Editing a Minibinder Against a TIGR02301 Family Protein

The target was a TIGR02301 family protein from Alphaproteobacteria.

Target sequence: MRVHTAAMAVGCLLMAAPAAHAQDAKPYDEQLMRLSEILGAVHYLRELCLANDGQRWRDHMRTLIDAETASAQRKARITRSFNQGYRSYSRTYTTCTPSAQTAIERFMIEAVELTDALVEKAP

Starting binder sequence: MSEKSEFKPLIILAIAIIDEELSSYQKEVSKNTDSKEYKEPAEKKIEKLKKRIEKLKKILKKLEK

Computed backbone of the complex, before any changes:
Amino acid sequence: MRVHTAAMAVGCLLMAAPAAHAQDAKPYDEQLMRLSEILGAVHYLRELCLANDGQRWRDHMRTLIDAETASAQRKARITRSFNQGYRSYSRTYTTCTPSAQTAIERFMIEAVELTDALVEKAP
Amino acid sequence: MSEKSEFKPLIILAIAIIDEELSSYQKEVSKNTDSKEYKEPAEKKIEKLKKRIEKLKKILKKLEK
């Protein structure tokens, strides 16, 4: 039973890179995953800094994911990106320091710029 | 249930992001900062963000037809 694992690896290598993403890929996917990560971080940091957003950013992401027609894998990737941003900053910041406020400012600037790429590359 | 159903929430999200950034710059201006150096760039940024929101709202309107 241990002998057959090597043969399967060769076939998978040839197929793994190009064909798997043709239906699921969108031209804006790189920007969307980065934006999702940013909004996760912003969701945490703005709550930490008492912006009173409530669930605003999470709700926007949920609406976008619910409208997504691609595979469950792509929906999960968007969700993971958001959660990764949230967790990364919740481990780093426990109080609203000046550096937390600076991070919010920089993230919002990048988020605005990403909206241009998303709108231009979306159908 | 095609690409238009996905695109509308994306445009709504883009408007929300830009509107939040616009509010941040408007708040900066209304605080009557100690330096014109802050106020003048913030007002220029406000104008740019307003134009982007208007453009996105036109796209959203087309999607609702």
């Amino acid at each position: 039973m241990r002998v057959h694992t090597a043969a399967m690896a060769v076939g998978c290598l040839l197929m793994a890179a190009p064909a798997a993403h043709a239906q699921d890929a969108k031209p804006y996917d790189e920007q969307l995953m980065r934006l999702s990560e940013i909004l996760g971080a912003v969701h945490y940091l703005r709550e930490l800094c008492l912006a009173n957003d409530g669930q605003r950013w999470r709700d926007h992401m949920r609406t976008l994911i619910d409208a997504e027609t691609a595979s469950a894998q792509r929906k999960a990737r968007i969700t993971r990106s958001f959660n990764q941003g949230y967790r990364s900053y919740s481990r780093t910041y426990t109080t609203c320091t000046p550096s937390a406020q600076t991070a919010i400012e920089r993230f919002m600037i990048e988020a605005v710029e990403l909206t241009d790429a998303l709108v231009e590359k979306a159908p | 249930m095609s690409e238009k159903s996905e695109f509308k929430p994306l445009i709504i999200l883009a408007i929300a992001i830009i509107d939040e950034e616009l509010s941040s710059y408007q708040k900066e201006v209304s605080k009557n900062t100690d330096s014109k150096e802050y106020k003048e760039p913030a007002e220029k940024k406000i104008e740019k963000l307003k134009k982007r929101i208007e453009k996105l709202k036109k796209i959203l309107k087309k999607l609702e037809k």

All structures and outcomes below were computed with a structural model and remain unverified by measurement.

Round 1. The edit was E to R at position 3, in the binder's first helix, where E3 had no lasting contact with the target. It was predicted to be harmless but brought no gain, and the starting design was kept. R3 only grazed target P123, which suggested that charge mattered little here.

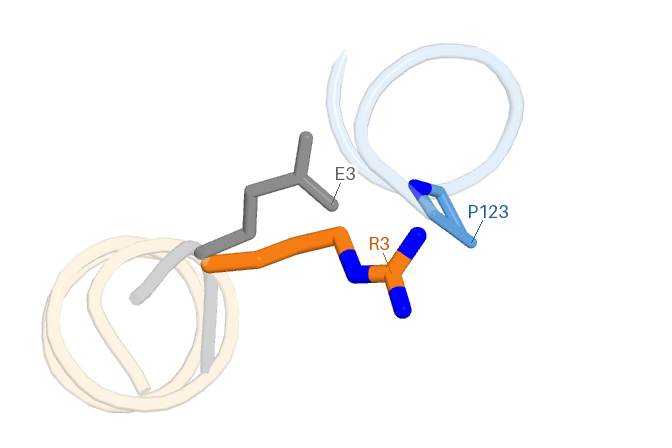
E to R at position 3 beside target P123, with the old side chain in gray, the new one in orange and target residues in blue. Here and below, any dashes link polar atoms that lie close in one sampled model; the text counts only contacts that most of the models share.

Round 2. E to R at position 3 was combined with E to K at position 6. Binder E6 had packed against and hydrogen-bonded to target loop residue T69, close to the like-charged E68. The calculation disfavored the pair. R3 made no steady contact, and K6 merely brushed target A67 and E68. Since R3 alone was neutral, losing the T69 bond probably outweighed any relief of charge repulsion.

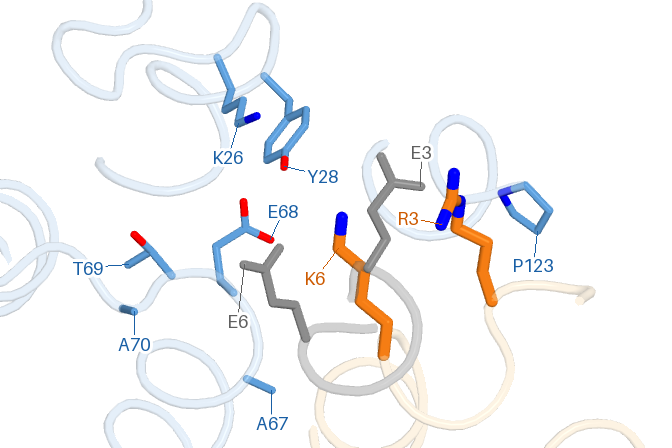
The edits at positions 3 and 6, with target E68, T69 and P123.

Round 3. Two first-helix edits were made, I to N at position 12 and E to N at position 21. I12 had skimmed target H60, while E21 had rested on V112. The combination was predicted to be harmful. N12 still skimmed H60, and N21 kept V112 while adding packing and a backbone hydrogen bond with target M108. These contacts did not explain the loss, although asparagine is generally poor at stabilizing helices.

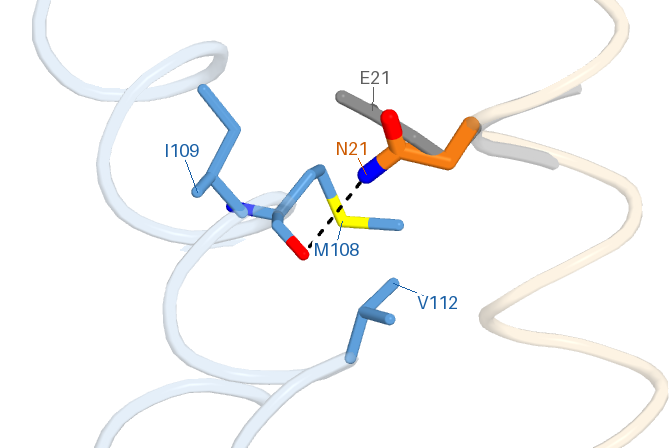
E to N at position 21, with target M108, I109 and V112.

Round 4. The edit was P to L at position 9, where the first helix lay against target T63 and L64. It was predicted to be tolerated, leaving the best design so far unchanged. L9 covered the same residues, so either nonpolar side chain apparently sufficed.

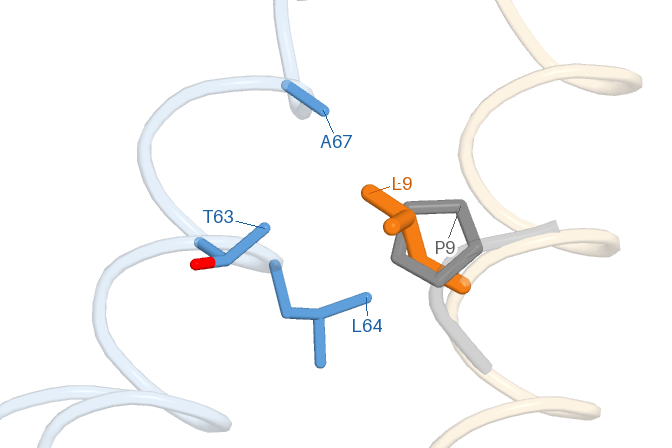
P to L at position 9, with target T63, L64 and A67.

Round 5. This round tried E to Y at position 20, in the first helix. E20 had formed salt bridges with target R46 and R56 and packed on R46, W57 and M108. The edit was computed to be neutral and was not kept. Y20 retained the packing and hydrogen-bonded to R46, suggesting that a polar, uncharged group could stand in for the salt bridges.

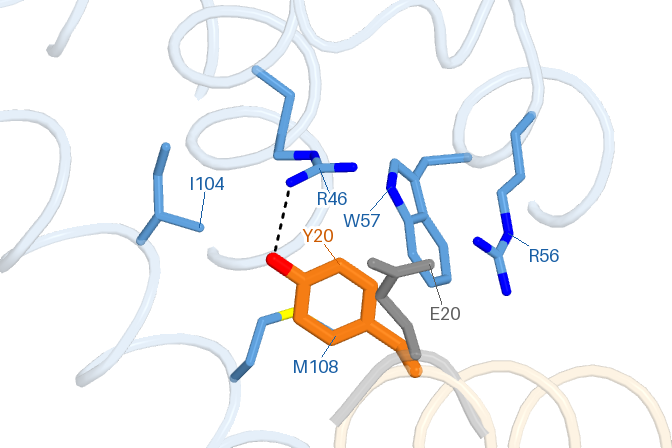
E to Y at position 20, with target R46, R56, W57 and M108.

Round 6. The edit was L to Y at position 13, midway along the first helix, where leucine had sat against target L39 and H60. It was expected to hurt. Y13 packed on target L39, W57, M61 and F82 and hydrogen-bonded to H43, but the binder shifted, and its P9, L10 and I11 lost contacts. The ring probably could not fit without displacing the helix.

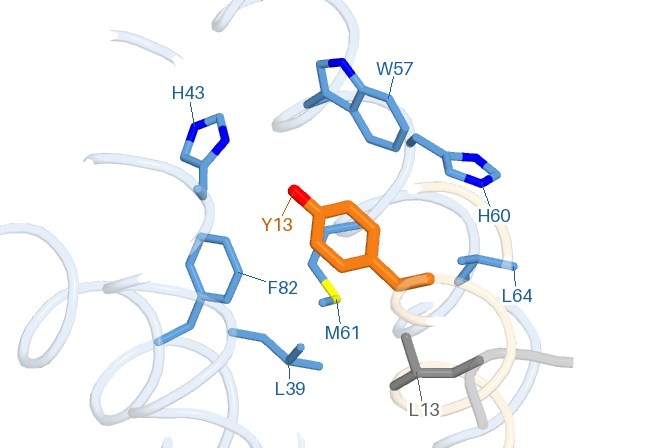
L to Y at position 13, with target L39, H43, W57, M61 and F82.

Round 7. L to R at position 13 was paired with A to S at position 16. Both original residues had touched target H60; L13 had also met L39, and the A16 backbone had hydrogen-bonded to R56. The result was computed to be unfavorable. The binder moved, R13 lay on target T63, L64 and A67, and S16 lost steady contact. A charge may have suited the leucine site poorly, but the edits were not separated.

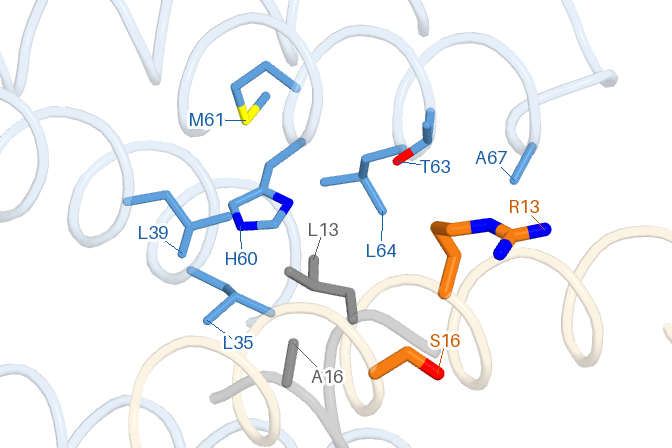
The edits at positions 13 and 16, with target L39, H60, T63, L64 and A67.

Round 8. The edits were E to K at position 6 and L to A at position 10, both in the first helix. E6 had held target T69, and L10 had packed on L64 and L118. Together they were predicted to be damaging. In a shifted pose, K6 lay on target A67 and E68, A10 met L64 and T115, and binder I17 left L35 and L39. Both the missing hydrogen bond and the smaller side chain could have contributed.

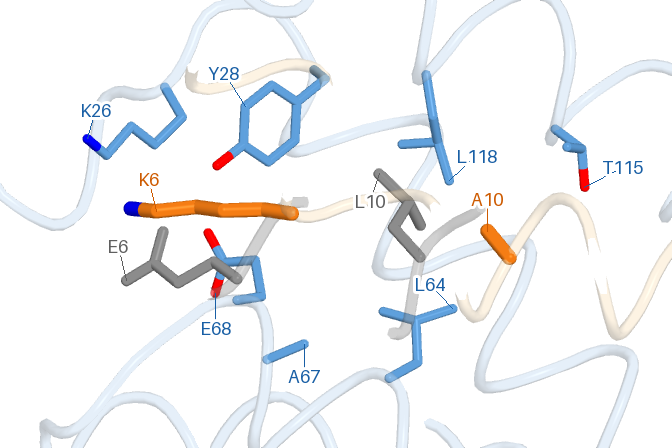
The edits at positions 6 and 10, with target L64, A67, E68, T115 and L118.

Round 9. The edit was Y to F at position 25, farther along the first helix, where tyrosine had only grazed target I109. The calculation favored it, and it became the best design so far. F25 had no steady target contact, so the interface did not explain why removing the hydroxyl helped.

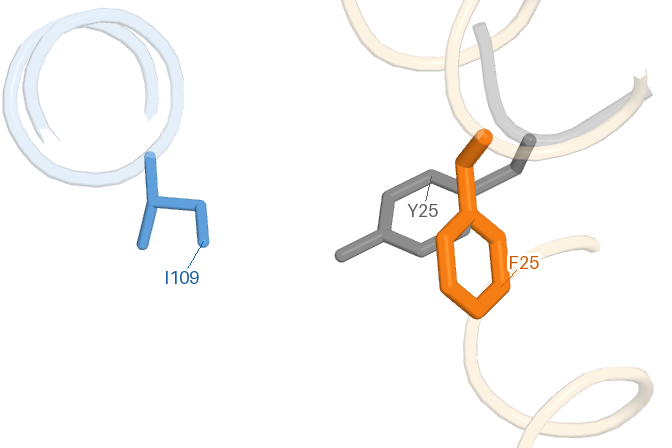
Y to F at position 25, with target I109.

Round 10. With F25 in place, the edits were L to Y at position 13 and A to Y at position 14. L13 had touched target L39 and H60, and A14 had faced T115. The pair was predicted to be very harmful, and the model could no longer place the binder with confidence. Adjacent rings probably crowded a closely fitting surface. Y13 alone had already been disfavored, while Y14 was not tested separately.

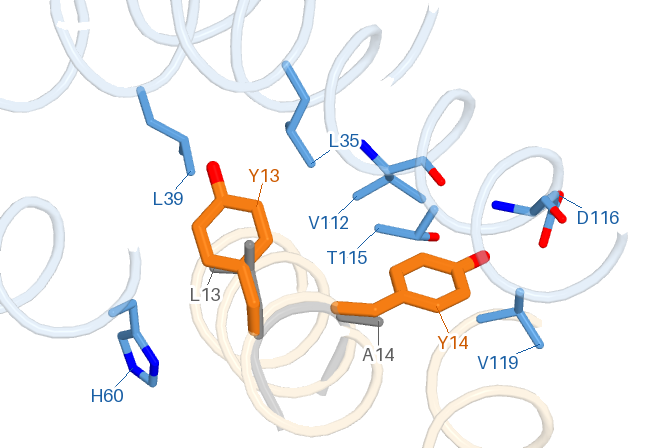
Tyrosines at positions 13 and 14, laid onto the earlier design's pose, with target L39, H60 and T115.

Round 11. The edit was L to V at position 13, again replacing the side chain that met target L39 and H60. It was computed to be strongly unfavorable. V13 touched target H60, T63 and L64 but no longer L39, and binder P9, A16 and I17 also lost contacts. Valine was probably too short, which, alongside the tyrosine result, suggested that shape mattered as well as hydrophobicity.

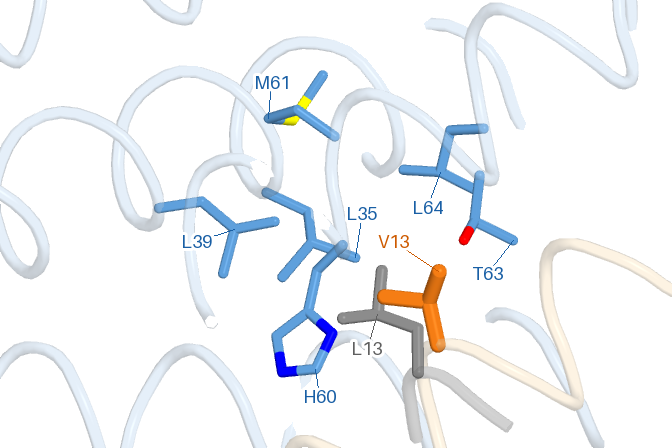
L to V at position 13, with target L39, H60, T63 and L64.

Round 12. The edits were L to R at position 10 and, in the second helix, L to Y at position 56. L10 had packed on target Y28, L64 and L118, and L56 on V119. The pair was predicted to be advantageous, and both edits joined F25 in the best design so far. Each new residue kept the old packing. R10 added hydrogen bonds to target Y28 and the L118 backbone, and Y56 added one to D116. Nonpolar bodies with polar tips plausibly suited both sites, though neither edit could be credited alone.

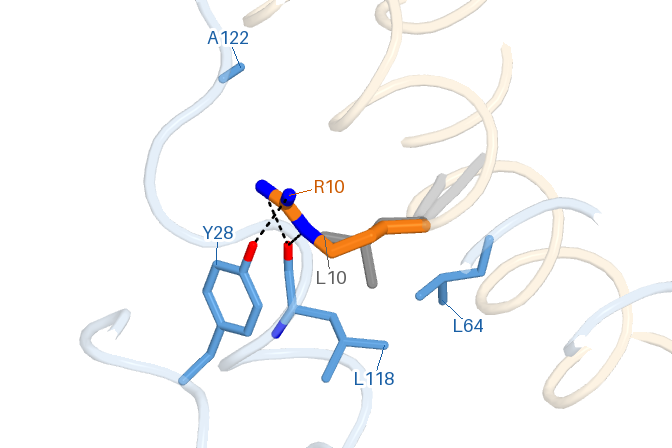
L to R at position 10, with target Y28, L64, L118 and A122.

Round 13. L to M at position 13 was combined with E to L at position 21. L13 now lay against target L39, W57 and H60, and E21 against V112. The calculation disfavored the pair. M13 traded W57 for M61 and L64, L21 moved onto M108 and I109, and binder E6 lost its salt bridge to target K26 and its bond to the T69 backbone. The altered packing may have loosened the hold on those loops.

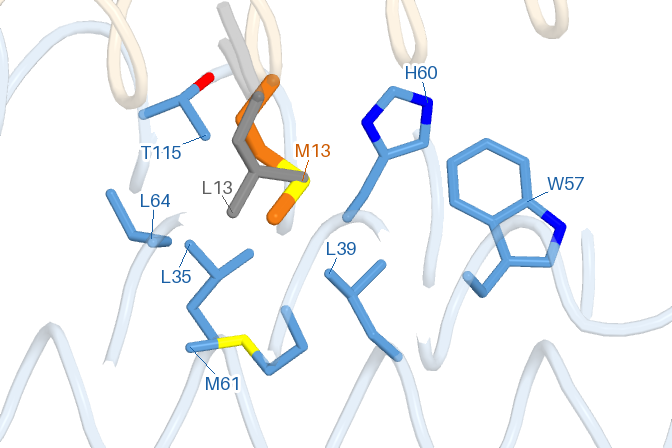
L to M at position 13, with target L39, W57, H60, M61 and L64.

Round 14. The edits were E to Q at position 20, which had paired with target R46 and R56, and E to L at position 21, which had touched V112. They were expected to hurt. Q20 kept its packing and hydrogen-bonded to R46, L21 again met M108 and I109, and binder E6 again lost K26. As the edit shared with round 13, L21 was the likelier cause, though it was not isolated.

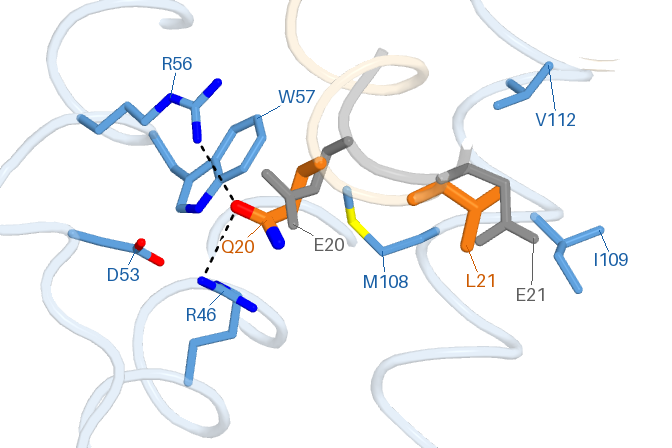
The edits at positions 20 and 21, with target R46, R56, M108, I109 and V112.

Round 15. The edit was L to W at position 63, near the end of the second helix, where leucine had rested on target P123. It was predicted to be harmful. W63 found no steady partner, and binder F7 also lost P123. The large ring was probably a poor fit beside the target's terminal proline.

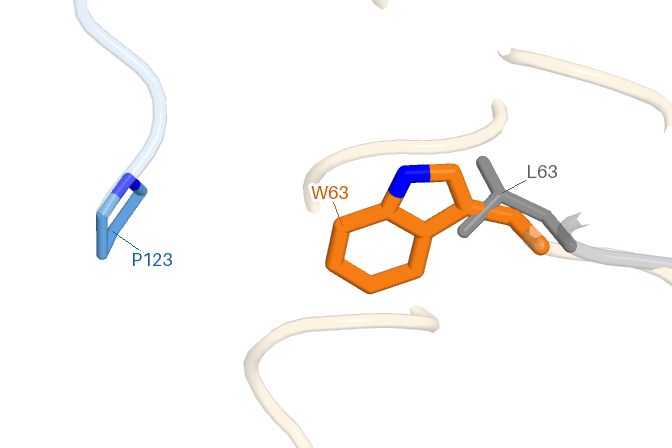
L to W at position 63, with target P123.

Round 16. This round tried I to S at position 18, a first-helix residue that had packed on target V112. The edit was predicted to be severely damaging. S18 scarcely reached V112, and binder E6, F7 and I17 lost contacts too. The small polar side chain likely removed hydrophobic support that had helped seat the helix.

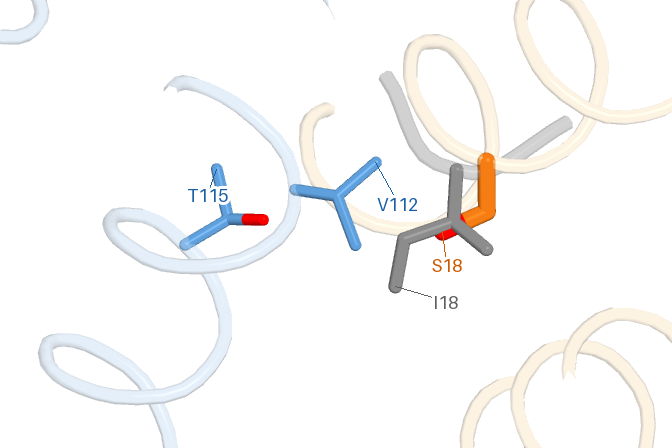
I to S at position 18, with target V112 and T115.

Round 17. The edits were I to V at position 17 and E to Q at position 20. I17 had nestled among target L35, L39, W57, A111, V112 and T115, and E20 had paired with R46 and R56. The combination was predicted to be harmless, without improving on the best design so far. V17 gave up only L35, and Q20 hydrogen-bonded to both arginines. These conservative edits apparently preserved enough of the original interactions.

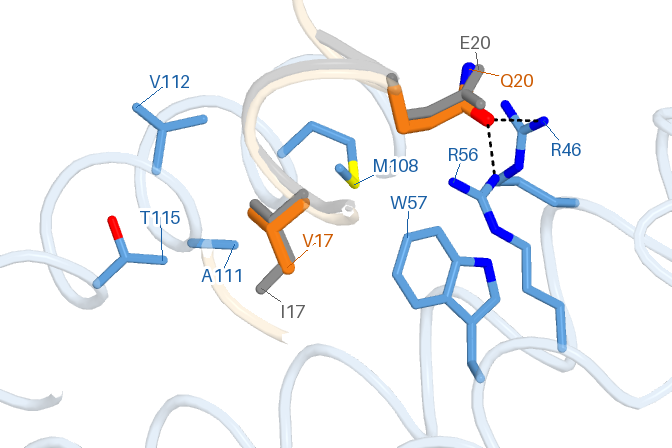
The edits at positions 17 and 20, with target R46, R56, W57, A111, V112 and T115.

Round 18. E to D at position 3 was paired with E to M at position 6. In this design E3 had touched target P123, while E6 had paired with K26, packed on E68 and T69, and hydrogen-bonded to T69. The outcome was computed to be unfavorable. D3 lost steady contact, and M6 only brushed target Y28, A67 and E68. As with lysine, losing the glutamate's polar bonds was a plausible cause, although D3 may have contributed.

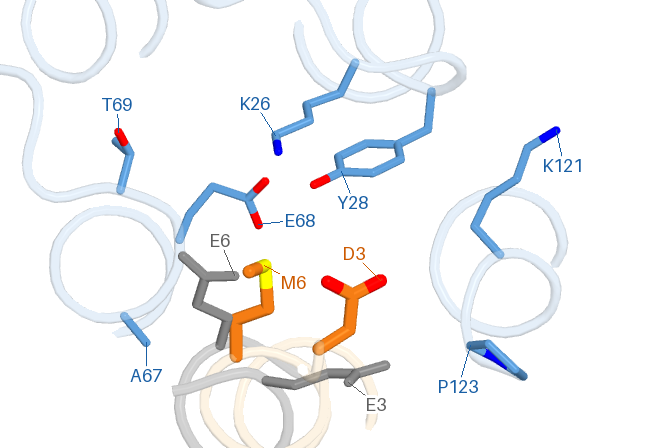
The edits at positions 3 and 6, with target K26, E68, T69 and P123.

Round 19. The edits were I to S at position 18, facing target V112, and E to Q at position 20, facing R46 and R56. The pair was expected to hurt, though less severely than S18 alone. S18 again hardly reached V112, Q20 hydrogen-bonded to both arginines, and binder E6 lost its bonds to K26 and T69. Weakened hydrophobic packing was again the likely problem, but the contacts did not explain the milder penalty.

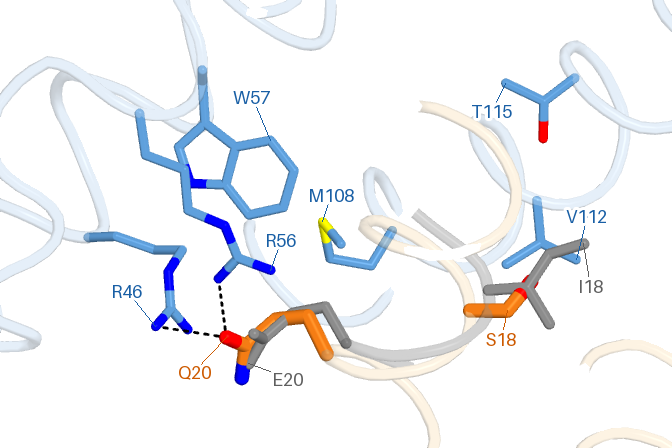
The edits at positions 18 and 20, with target R46, R56 and V112.

The best design overall came from round 12 and carried L to R at position 10, Y to F at position 25 and L to Y at position 56. The calculation strongly favored it over the starting design and predicted its interface with confidence.

Final binder sequence: MSEKSEFKPRIILAIAIIDEELSSFQKEVSKNTDSKEYKEPAEKKIEKLKKRIEKYKKILKKLEK

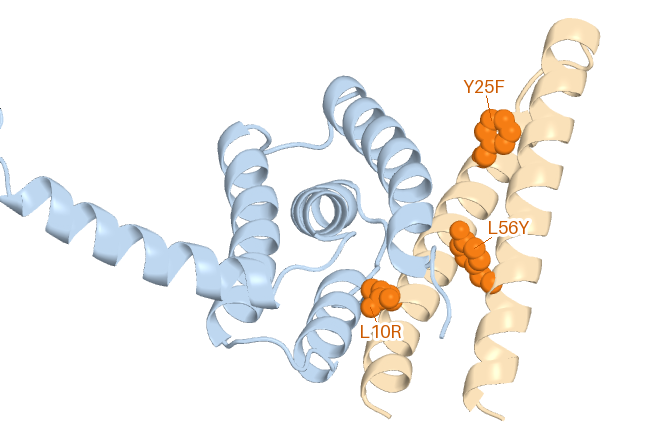
The final complex, with the target in pale blue, the binder in pale orange and the side chains that differ from the start as orange spheres.

For this target, the predictions favored a closely fitting nonpolar face on the binder's first helix: leucine at 13 against target L39, W57 and H60, isoleucine or valine at 17, and isoleucine at 18 against V112. Alanine was retained at 14 and 16, and F7 and I11 covered target V119. Around this core, they favored polar groups with partners: glutamate at 6 for target K26 and T69, a hydrogen-bonding residue at 20 for R46, and R10 together with Y56 for Y28, the L118 backbone and D116. Binder R52 also paired with D116, but was never varied. Phenylalanine was preferred to tyrosine at 25 for reasons that remained unclear.

The predictions argued against changing the size or shape of residue 13, placing serine at 18 or putting tryptophan at 63. Every variant that replaced E6 or E21 was also disfavored, although each carried a second edit.